# Redesigning a minibinder for PAI 1

The target is the bacterial protease synthase and sporulation negative regulatory protein PAI 1.

Target sequence: MVREATKGDSVKLAALSIKVWLDTYAREGIKAEYAEYVLSTFTATYFLEILDKINYRVFVSEEQEVIQGYVMVNLESHYQTSSDGFEVEKLYVDNTFKGKGLGRKLLNEVENQLGNKYWLYTWVENESNGFYEHLGLRRIGLLIFEFAGASIENNVYQSAHT

Starting binder: MTLYELREELKRQVEEAGLSDEARERQYKLVEEFVEFALDLMDSNFFIGGMTDEELDRAFQKIIDAFSRQIDKAKREEQ

Backbone model:
């Protein structure tokens, strides 16, 4: 079942985010740097603050009080103009529940509750480009992050609805 | 490549650059800004599977190359 998150979910959301991040990047175990990063970044306080902000909306996939994944949307973040839709900033699914279409279910609920035009981005060399194309999202442009002479190009995907 | 390995490579370049104490300290602060940029990249590609080891190697090499140019610039400015 997909529902909107409440402040009471903040501890579970923090714990889930830590688990998903470590499953993704701590492939050879958890060194101190990764442990310190996730524990300082994904906190109950962080999620309480997000849920207080009117432009942020968070939906969870939950079964028998287990949060399986979540999606975080920023209604005020636009690719180029507000007519491009709002940003999906995070889409996390616990590895335990992967292969069950939860990512699509979460995005479908975003469409049902908030509107059918949204965008997201991923690095041009990231394997997730294939995932978004498989979901039917359209590539509509580039988003380039530049820092001190480093340049990272991202593909921008938009939901297929018009 | 891990974020730890990235940080250590950037620090190594600062240590080997032969900069004045003031320039070296500025470059050590810049190391942390580059590492934060790398973390932002990892987090922004965190949807469904994140970045592979090969992708991290390629992305981090771009960051290393940009930092190397900053170090070269700092060395020239002290000449």
């Amino acid at each position: 079942m997909v529902r909107e998150a409440t402040k009471g979910d903040s501890v579970k959301l923090a714990a889930l985010s830590i688990k998903v991040w470590l499953d993704t990047y701590a492939r050879e175990g958890i060194k101190a740097e990764y442990a310190e990063y996730v524990l300082s970044t994904f906190t109950a306080t962080y999620f309480l603050e997000i849920l207080d902000k009117i432009n942020y909306r968070v939906f969870v996939s939950e079964e028998q009080e287990v949060i399986q994944g979540y999606v975080m949307v920023n209604l005020e973040s636009h690719y180029q103009t507000s007519s491009d839709g709002f940003e999906v900033e995070k889409l996390y699914v616990d590895n335990t529940f992967k292969g069950k279409g939860l990512g699509r279910k979460l995005l479908n609920e975003v469409e049902n509750q908030l509107g059918n035009k949204y965008w997201l981005y991923t690095w041009v060399e990231n394997e997730s480009n294939g995932f978004y194309e498989h979901l039917g999202l359209r590539r509509i442009g580039l988003l380039i992050f530049e820092f001190a002479g480093a340049s990272i190009e991202n593909n921008v995907y938009q939901s297929a609805h018009t | 490549m891990t974020l730890y390995e990235l940080r250590e490579e950037l620090k190594r370049q600062v240590e080997e650059a032969g900069l004045s104490d003031e320039a070296r300290e500025r470059q050590y602060k810049l190391v942390e800004e580059f590492v934060e940029f790398a973390l932002d990249l990892m987090d922004s590609n965190f949807f469904i599977g994140g970045m592979t080891d090969e992708e991290l190697d390629r992305a981090f090499q771009k960051i290393i190359d940009a930092f190397s140019r900053q170090i070269d610039k700092a060395k020239r400015e002290e000449q």

All structures and binding effects described here were predicted by computer, and none was measured in a lab.

## 1. L3F+L39P+F47Y

In the starting binder, our first template, Leu3 touched target Glu33 and Tyr34, Leu39 touched Trp21 and Tyr37, and Phe47 touched Leu91 and Tyr132. Basically, these mutations pushed predicted binding far downward. The binder could no longer be placed reliably on the target. Proline may have disrupted helix 2, though its effect wasn't isolated.

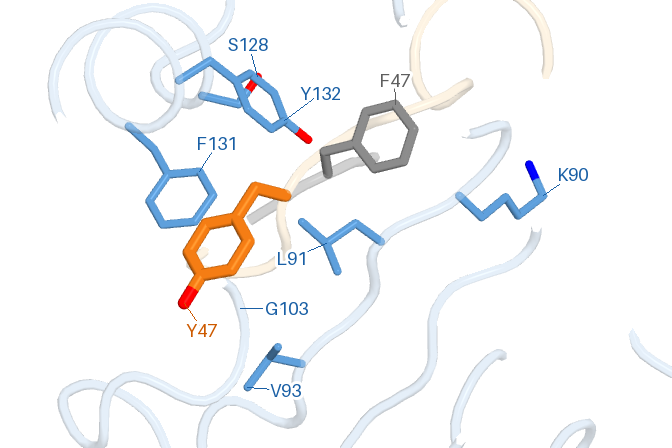
F47Y near target Leu91, Phe131 and Tyr132, with the old side chain gray, the new one orange and target residues blue. Here and below, any dashes link polar atoms that lie close in one sampled model; the text follows the consensus of the predictions, so the two can differ.

## 2. A59F

Ala59, in the binder's helix 3, rested against target Trp123. Introducing A59F raised the predicted affinity, and this variant became the template. Phenylalanine kept that contact and also reached target Ile152, probably filling hydrophobic space that alanine's methyl group had left open.

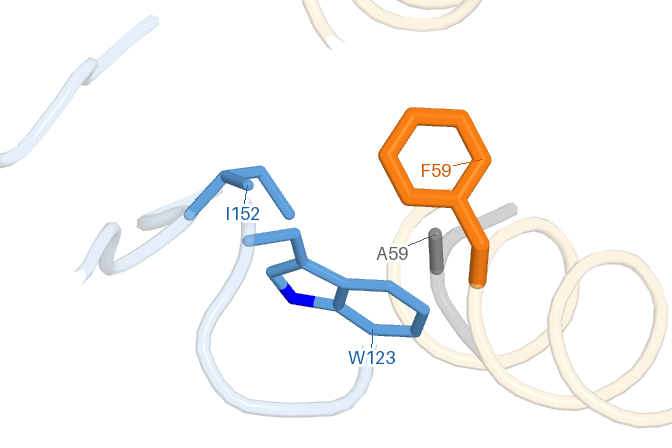
A59F beside target Trp123 and Ile152.

## 3. L3Y+M51F+R58K

Binder Leu3 met target Tyr34, Met51 contacted Tyr25 and Trp123, and Arg58 formed a salt bridge with Glu125. In the prediction, this trio seemed to hurt binding, and it was dropped. Lys58 kept the bridge and Phe51 added target Asn126. However, Tyr3 lost the backbone hydrogen bond to target Tyr34, and binder Met42 left target Trp21, losses that may have outweighed the gains.

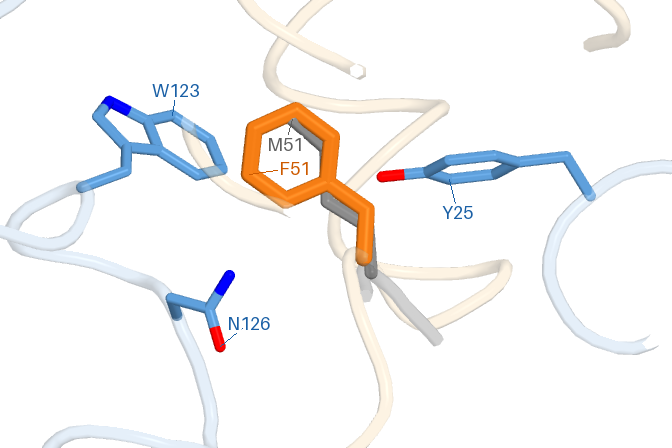
M51F with target Tyr25, Trp123 and Asn126.

## 4. T2I+F34I

Binder Thr2 only grazed target Glu28 and Tyr34, while Phe34 in helix 2 lay against target Phe147 and Ala148. The pair pushed modelled binding sharply downward. Ile34 kept both partners and Ile2 reached target Lys31, but binder Leu3 lost target Tyr34 and binder Glu33 lost target Phe147. Either bulky, branched isoleucine might have displaced its neighbors.

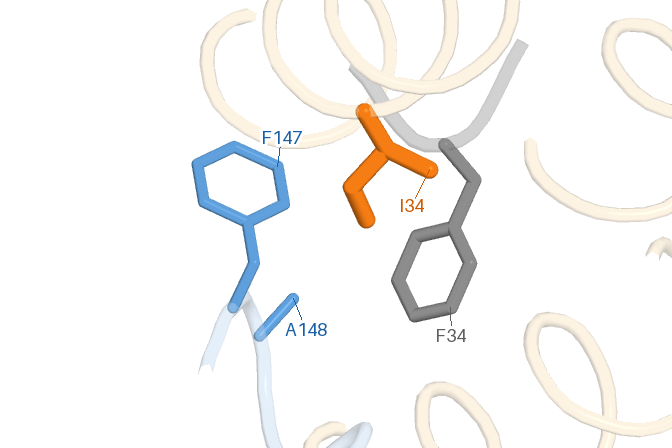
F34I against target Phe147 and Ala148.

## 5. Y4D+F46L

Binder Tyr4 leaned on target Lys31, and Phe46, in the loop after helix 2, nestled among target Val20, Trp21, Thr24, Tyr25 and Tyr92. Introducing both mutations raised the computed affinity, giving a new template. Leu46 kept the same neighbors and may fit them more comfortably. Asp4 sat near target Glu33, a like-charge pairing that doesn't explain the gain. Neither mutation was tested alone.

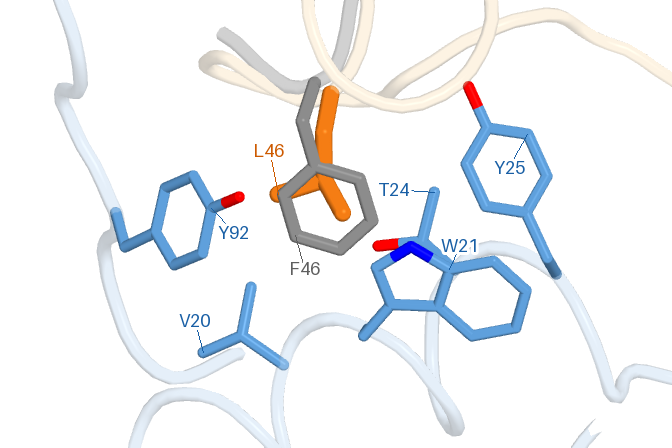
F46L among target Val20, Trp21, Thr24, Tyr25 and Tyr92.

## 6. L3I+L41M+R69E

Binder Leu3 touched target Glu33 and Tyr34, Leu41 touched Phe145 and Ile152, and Arg69 hydrogen-bonded to the Gly149 backbone. The combination looked binding-neutral in the prediction, so the template stayed. Ile3 and Met41 preserved their contacts, while Glu69 had no lasting partner, suggesting that the arginine's hydrogen bond was dispensable.

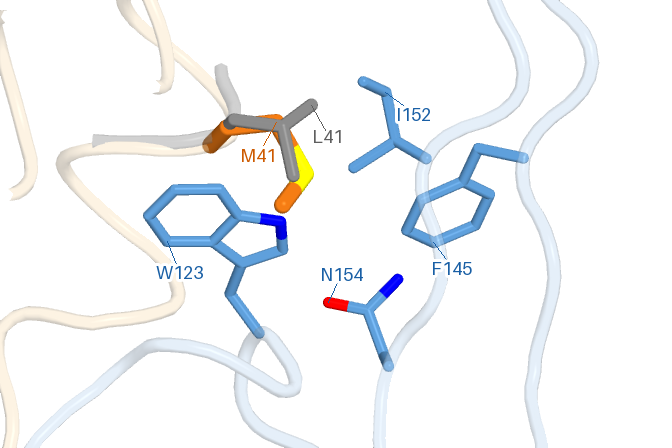
L41M near target Phe145 and Ile152.

## 7. K62S

Lys62, in binder helix 3, lay along target Trp123 and Ile152. Basically, K62S pushed predicted binding downward. Serine only brushed Ile152. Lysine's long hydrocarbon stem probably covered this hydrophobic patch, a reminder that charged residues can contribute packing too.

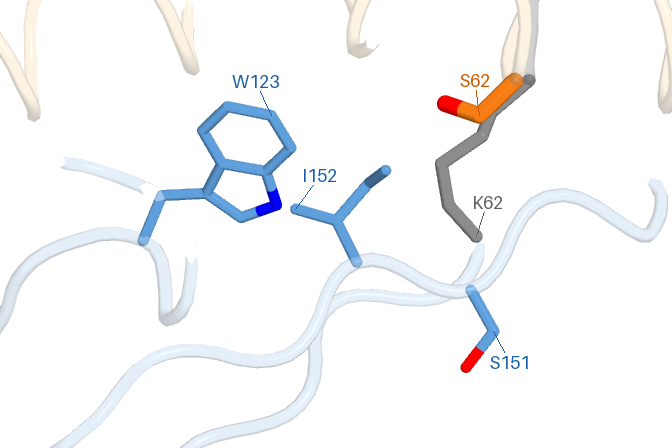
K62S beside target Trp123, Ser151 and Ile152.

## 8. I48S

The binder's loop residue Ile48 contacted target Leu91, Val93 and Phe131. Introducing I48S left the expected affinity about the same, and it wasn't kept. Serine retained only Phe131, while binder Lys62 gained a salt bridge to target Glu125. Perhaps that compensated, or perhaps the lost packing mattered little.

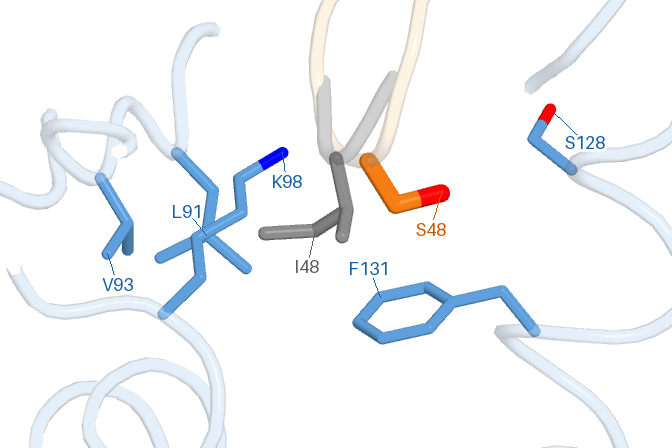
I48S near target Leu91, Val93 and Phe131.

## 9. L3I+E55R

Binder Leu3 sat on target Glu33 and Tyr34. Binder Glu55 touched target Trp123 and hydrogen-bonded to Asn126 and the backbone of like-charged Glu127. As modelled, the pair seemed to hurt binding. Ile3 kept its contacts and Arg55 formed a salt bridge with Glu127, but binder Gly50 and Met51 lost backbone hydrogen bonds to target Asn126 and Tyr25. Matching the charges may have unsettled the loop.

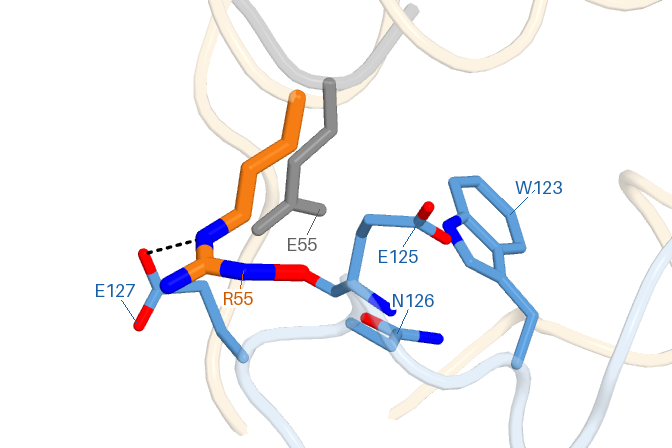
E55R with target Trp123, Glu125, Asn126 and Glu127.

## 10. D43E+F59H

Binder Asp43 hydrogen-bonded to target Trp21 and Tyr37, and Phe59 spanned target Trp123 and Ile152. Together, the mutations pushed computed binding downward. The longer Glu43 traded its partners for target Phe42, Lys90 and Tyr92, and the smaller, more polar His59 lost Ile152. Either change could account for the decline.

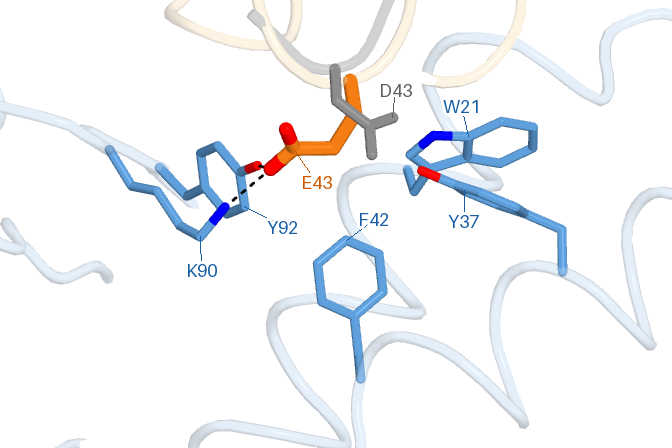
D43E among target Trp21, Tyr37, Phe42, Lys90 and Tyr92.

## 11. F37L+L41V

On binder helix 2, Phe37 covered target Phe145, Phe147 and Ile152, with Leu41 sharing Phe145 and Ile152. Introducing these smaller side chains lowered the predicted affinity. Leu37 kept only Phe147 and Val41 only Ile152. Both remained hydrophobic but were apparently too short to reach Phe145.

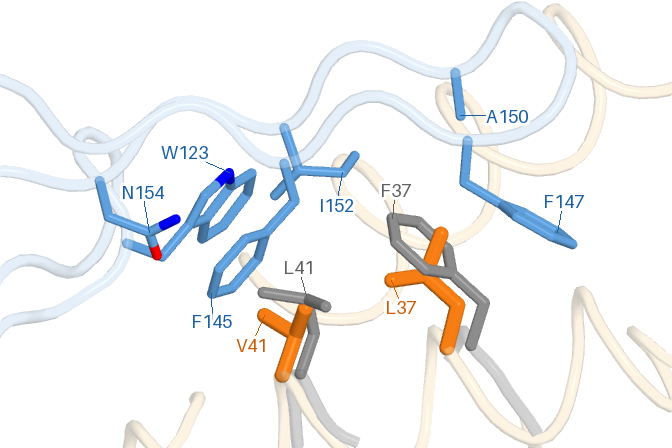
F37L+L41V facing target Phe145, Phe147 and Ile152.

## 12. F37Y

This mutation added a hydroxyl to binder Phe37, the ring lying on target Phe145, Phe147 and Ile152. The predicted verdict on F37Y: it seemed to hurt binding. The tyrosine lost Phe145, perhaps because the ring shifted to keep its polar tip away from a greasy surface.

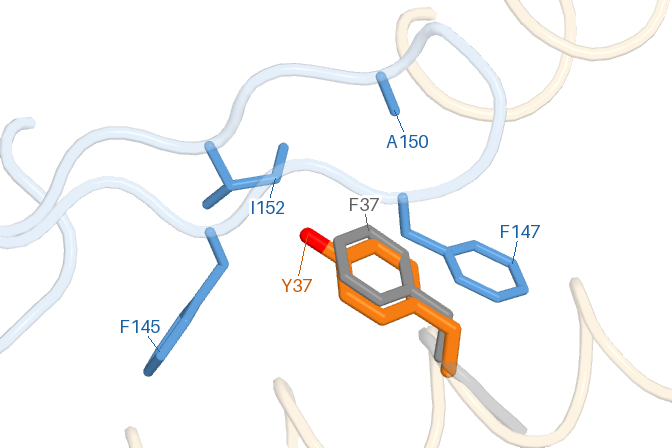
F37Y with target Phe145, Phe147, Ala150 and Ile152.

## 13. F34M+F47Q+D53P

Binder Phe34 touched target Phe147 and Ala148, and Asp53 formed a salt bridge with target Arg27. Binder Phe47 sat among target Val88, Glu89, Lys90, Leu91, Leu120 and Tyr132. The trio pushed predicted binding upward and became the template.

Met34 kept its partners, Pro53 rested on Arg27 without the bridge, and Gln47 retained only Leu91. Binder Leu30 and Ala66 picked up target Phe147 and Gly149, but the contacts don't clearly explain the gain. Proline may have steadied the start of helix 3.

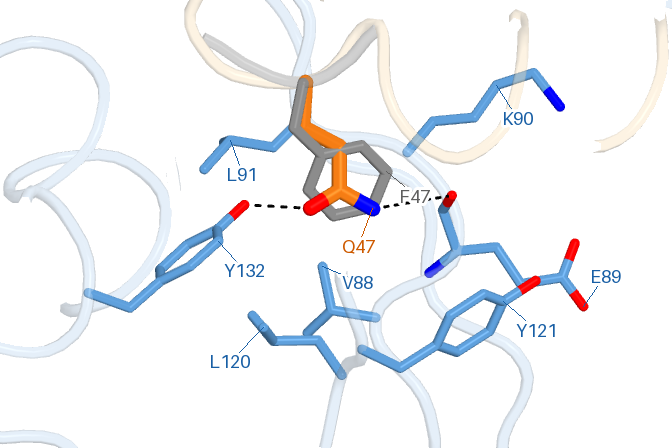
F47Q near target Glu89, Leu91, Leu120 and Tyr132.

## 14. F37I+L56A

Binder Phe37 still covered target Phe145, Phe147 and Ile152, whereas Leu56 only skimmed target Tyr25. Introducing this pair greatly lowered the modelled affinity. Ile37 held only Phe147, and Ala56 made no consistent contact. As with leucine and tyrosine at position 37, losing Phe145 is a likely factor, although L56A may have contributed.

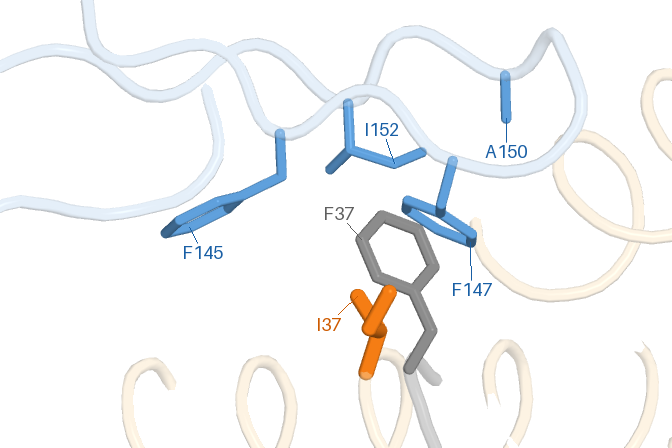
F37I beside target Phe145, Phe147 and Ile152.

## 15. M51L

Binder Met51 lay against target Trp123, with its backbone hydrogen-bonded to Tyr25 and Arg27. M51L seemed binding-neutral in the prediction and wasn't adopted. Leucine kept Trp123 and Tyr25, lost Arg27 and added target Asn126. Another aliphatic side chain could apparently do much the same job.

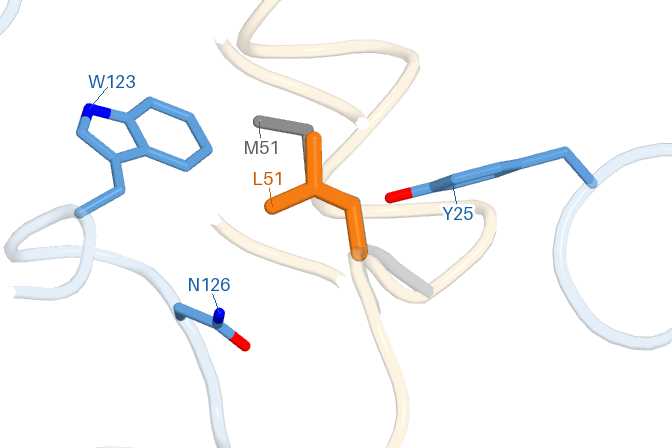
M51L with target Tyr25, Trp123 and Asn126.

## 16. L41M+Q47K

Binder Leu41 contacted target Phe145 and Ile152, and Gln47 touched target Leu91. Basically, the pair pushed expected binding upward, making it the template. Met41 kept the same partners. Lys47 lay along target Glu89 and Leu120 and hydrogen-bonded to the Tyr121 backbone. A long stem with a positive tip plausibly suits this partly greasy, partly acidic site, though Q47K wasn't tested alone.

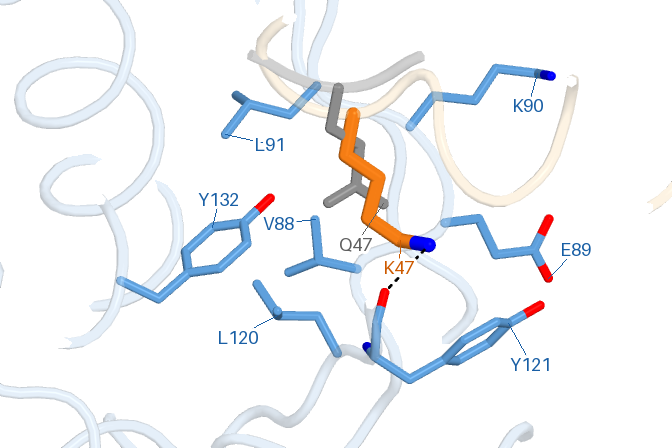
Q47K near target Glu89, Leu120 and Tyr121.

## 17. K47G+I48N

Binder Lys47 engaged target Glu89, Leu120 and Tyr121, while Ile48 touched target Leu91, Val93, Phe131 and Tyr132. Introducing these mutations lowered the predicted affinity, so the template stood. Gly47 made only glancing contacts, and Asn48 met just target Ser128 and Phe131. Lost packing and a floppier loop are plausible causes.

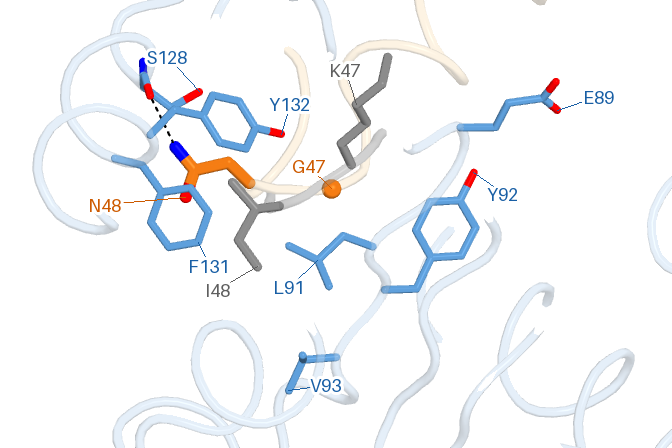
K47G+I48N among target Glu89, Leu91, Ser128, Phe131 and Tyr132.

## The final design

Variant 16 was the best overall, with far better predicted binding than the start and a confidently modelled interface. It carried Y4D+F34M+L41M+F46L+F47K+D53P+A59F.

Final binder: MTLDELREELKRQVEEAGLSDEARERQYKLVEEMVEFALDMMDSNLKIGGMTPEELDRFFQKIIDAFSRQIDKAKREEQ

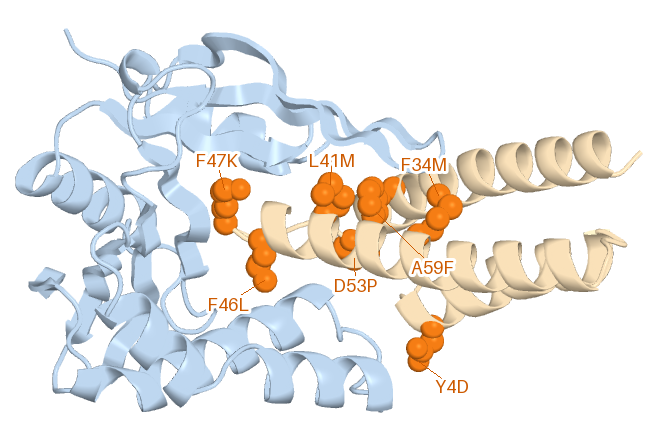
The final complex, with the target pale blue, the binder pale orange and side chains that differ from the start as orange spheres.

## What this target wants

The predictions favor broad hydrophobic cover over target Trp123, Phe145, Phe147 and Ile152. Single mutations give the clearest support to phenylalanine at binder positions 37 and 59 and a long side chain, such as lysine, at 62. Leucine or methionine suits position 41.

Around the binder's loop, the favored design puts Leu46 in the pocket lined by target Trp21 and Tyr25, Lys47 beside target Glu89, and Asp43 within hydrogen-bonding reach of target Trp21 and Tyr37. These positions were only changed in combinations, so the preferences are less certain. Binder position 51 tolerates leucine, and 48 tolerates serine.

The predictions argue against a smaller or more polar residue at binder position 37 and against shortening 62. More tentatively, they discourage proline within helix 2, glycine at 47, isoleucines at 2 and 34 together, and new salt bridges at 43 or 55 that cost existing hydrogen bonds.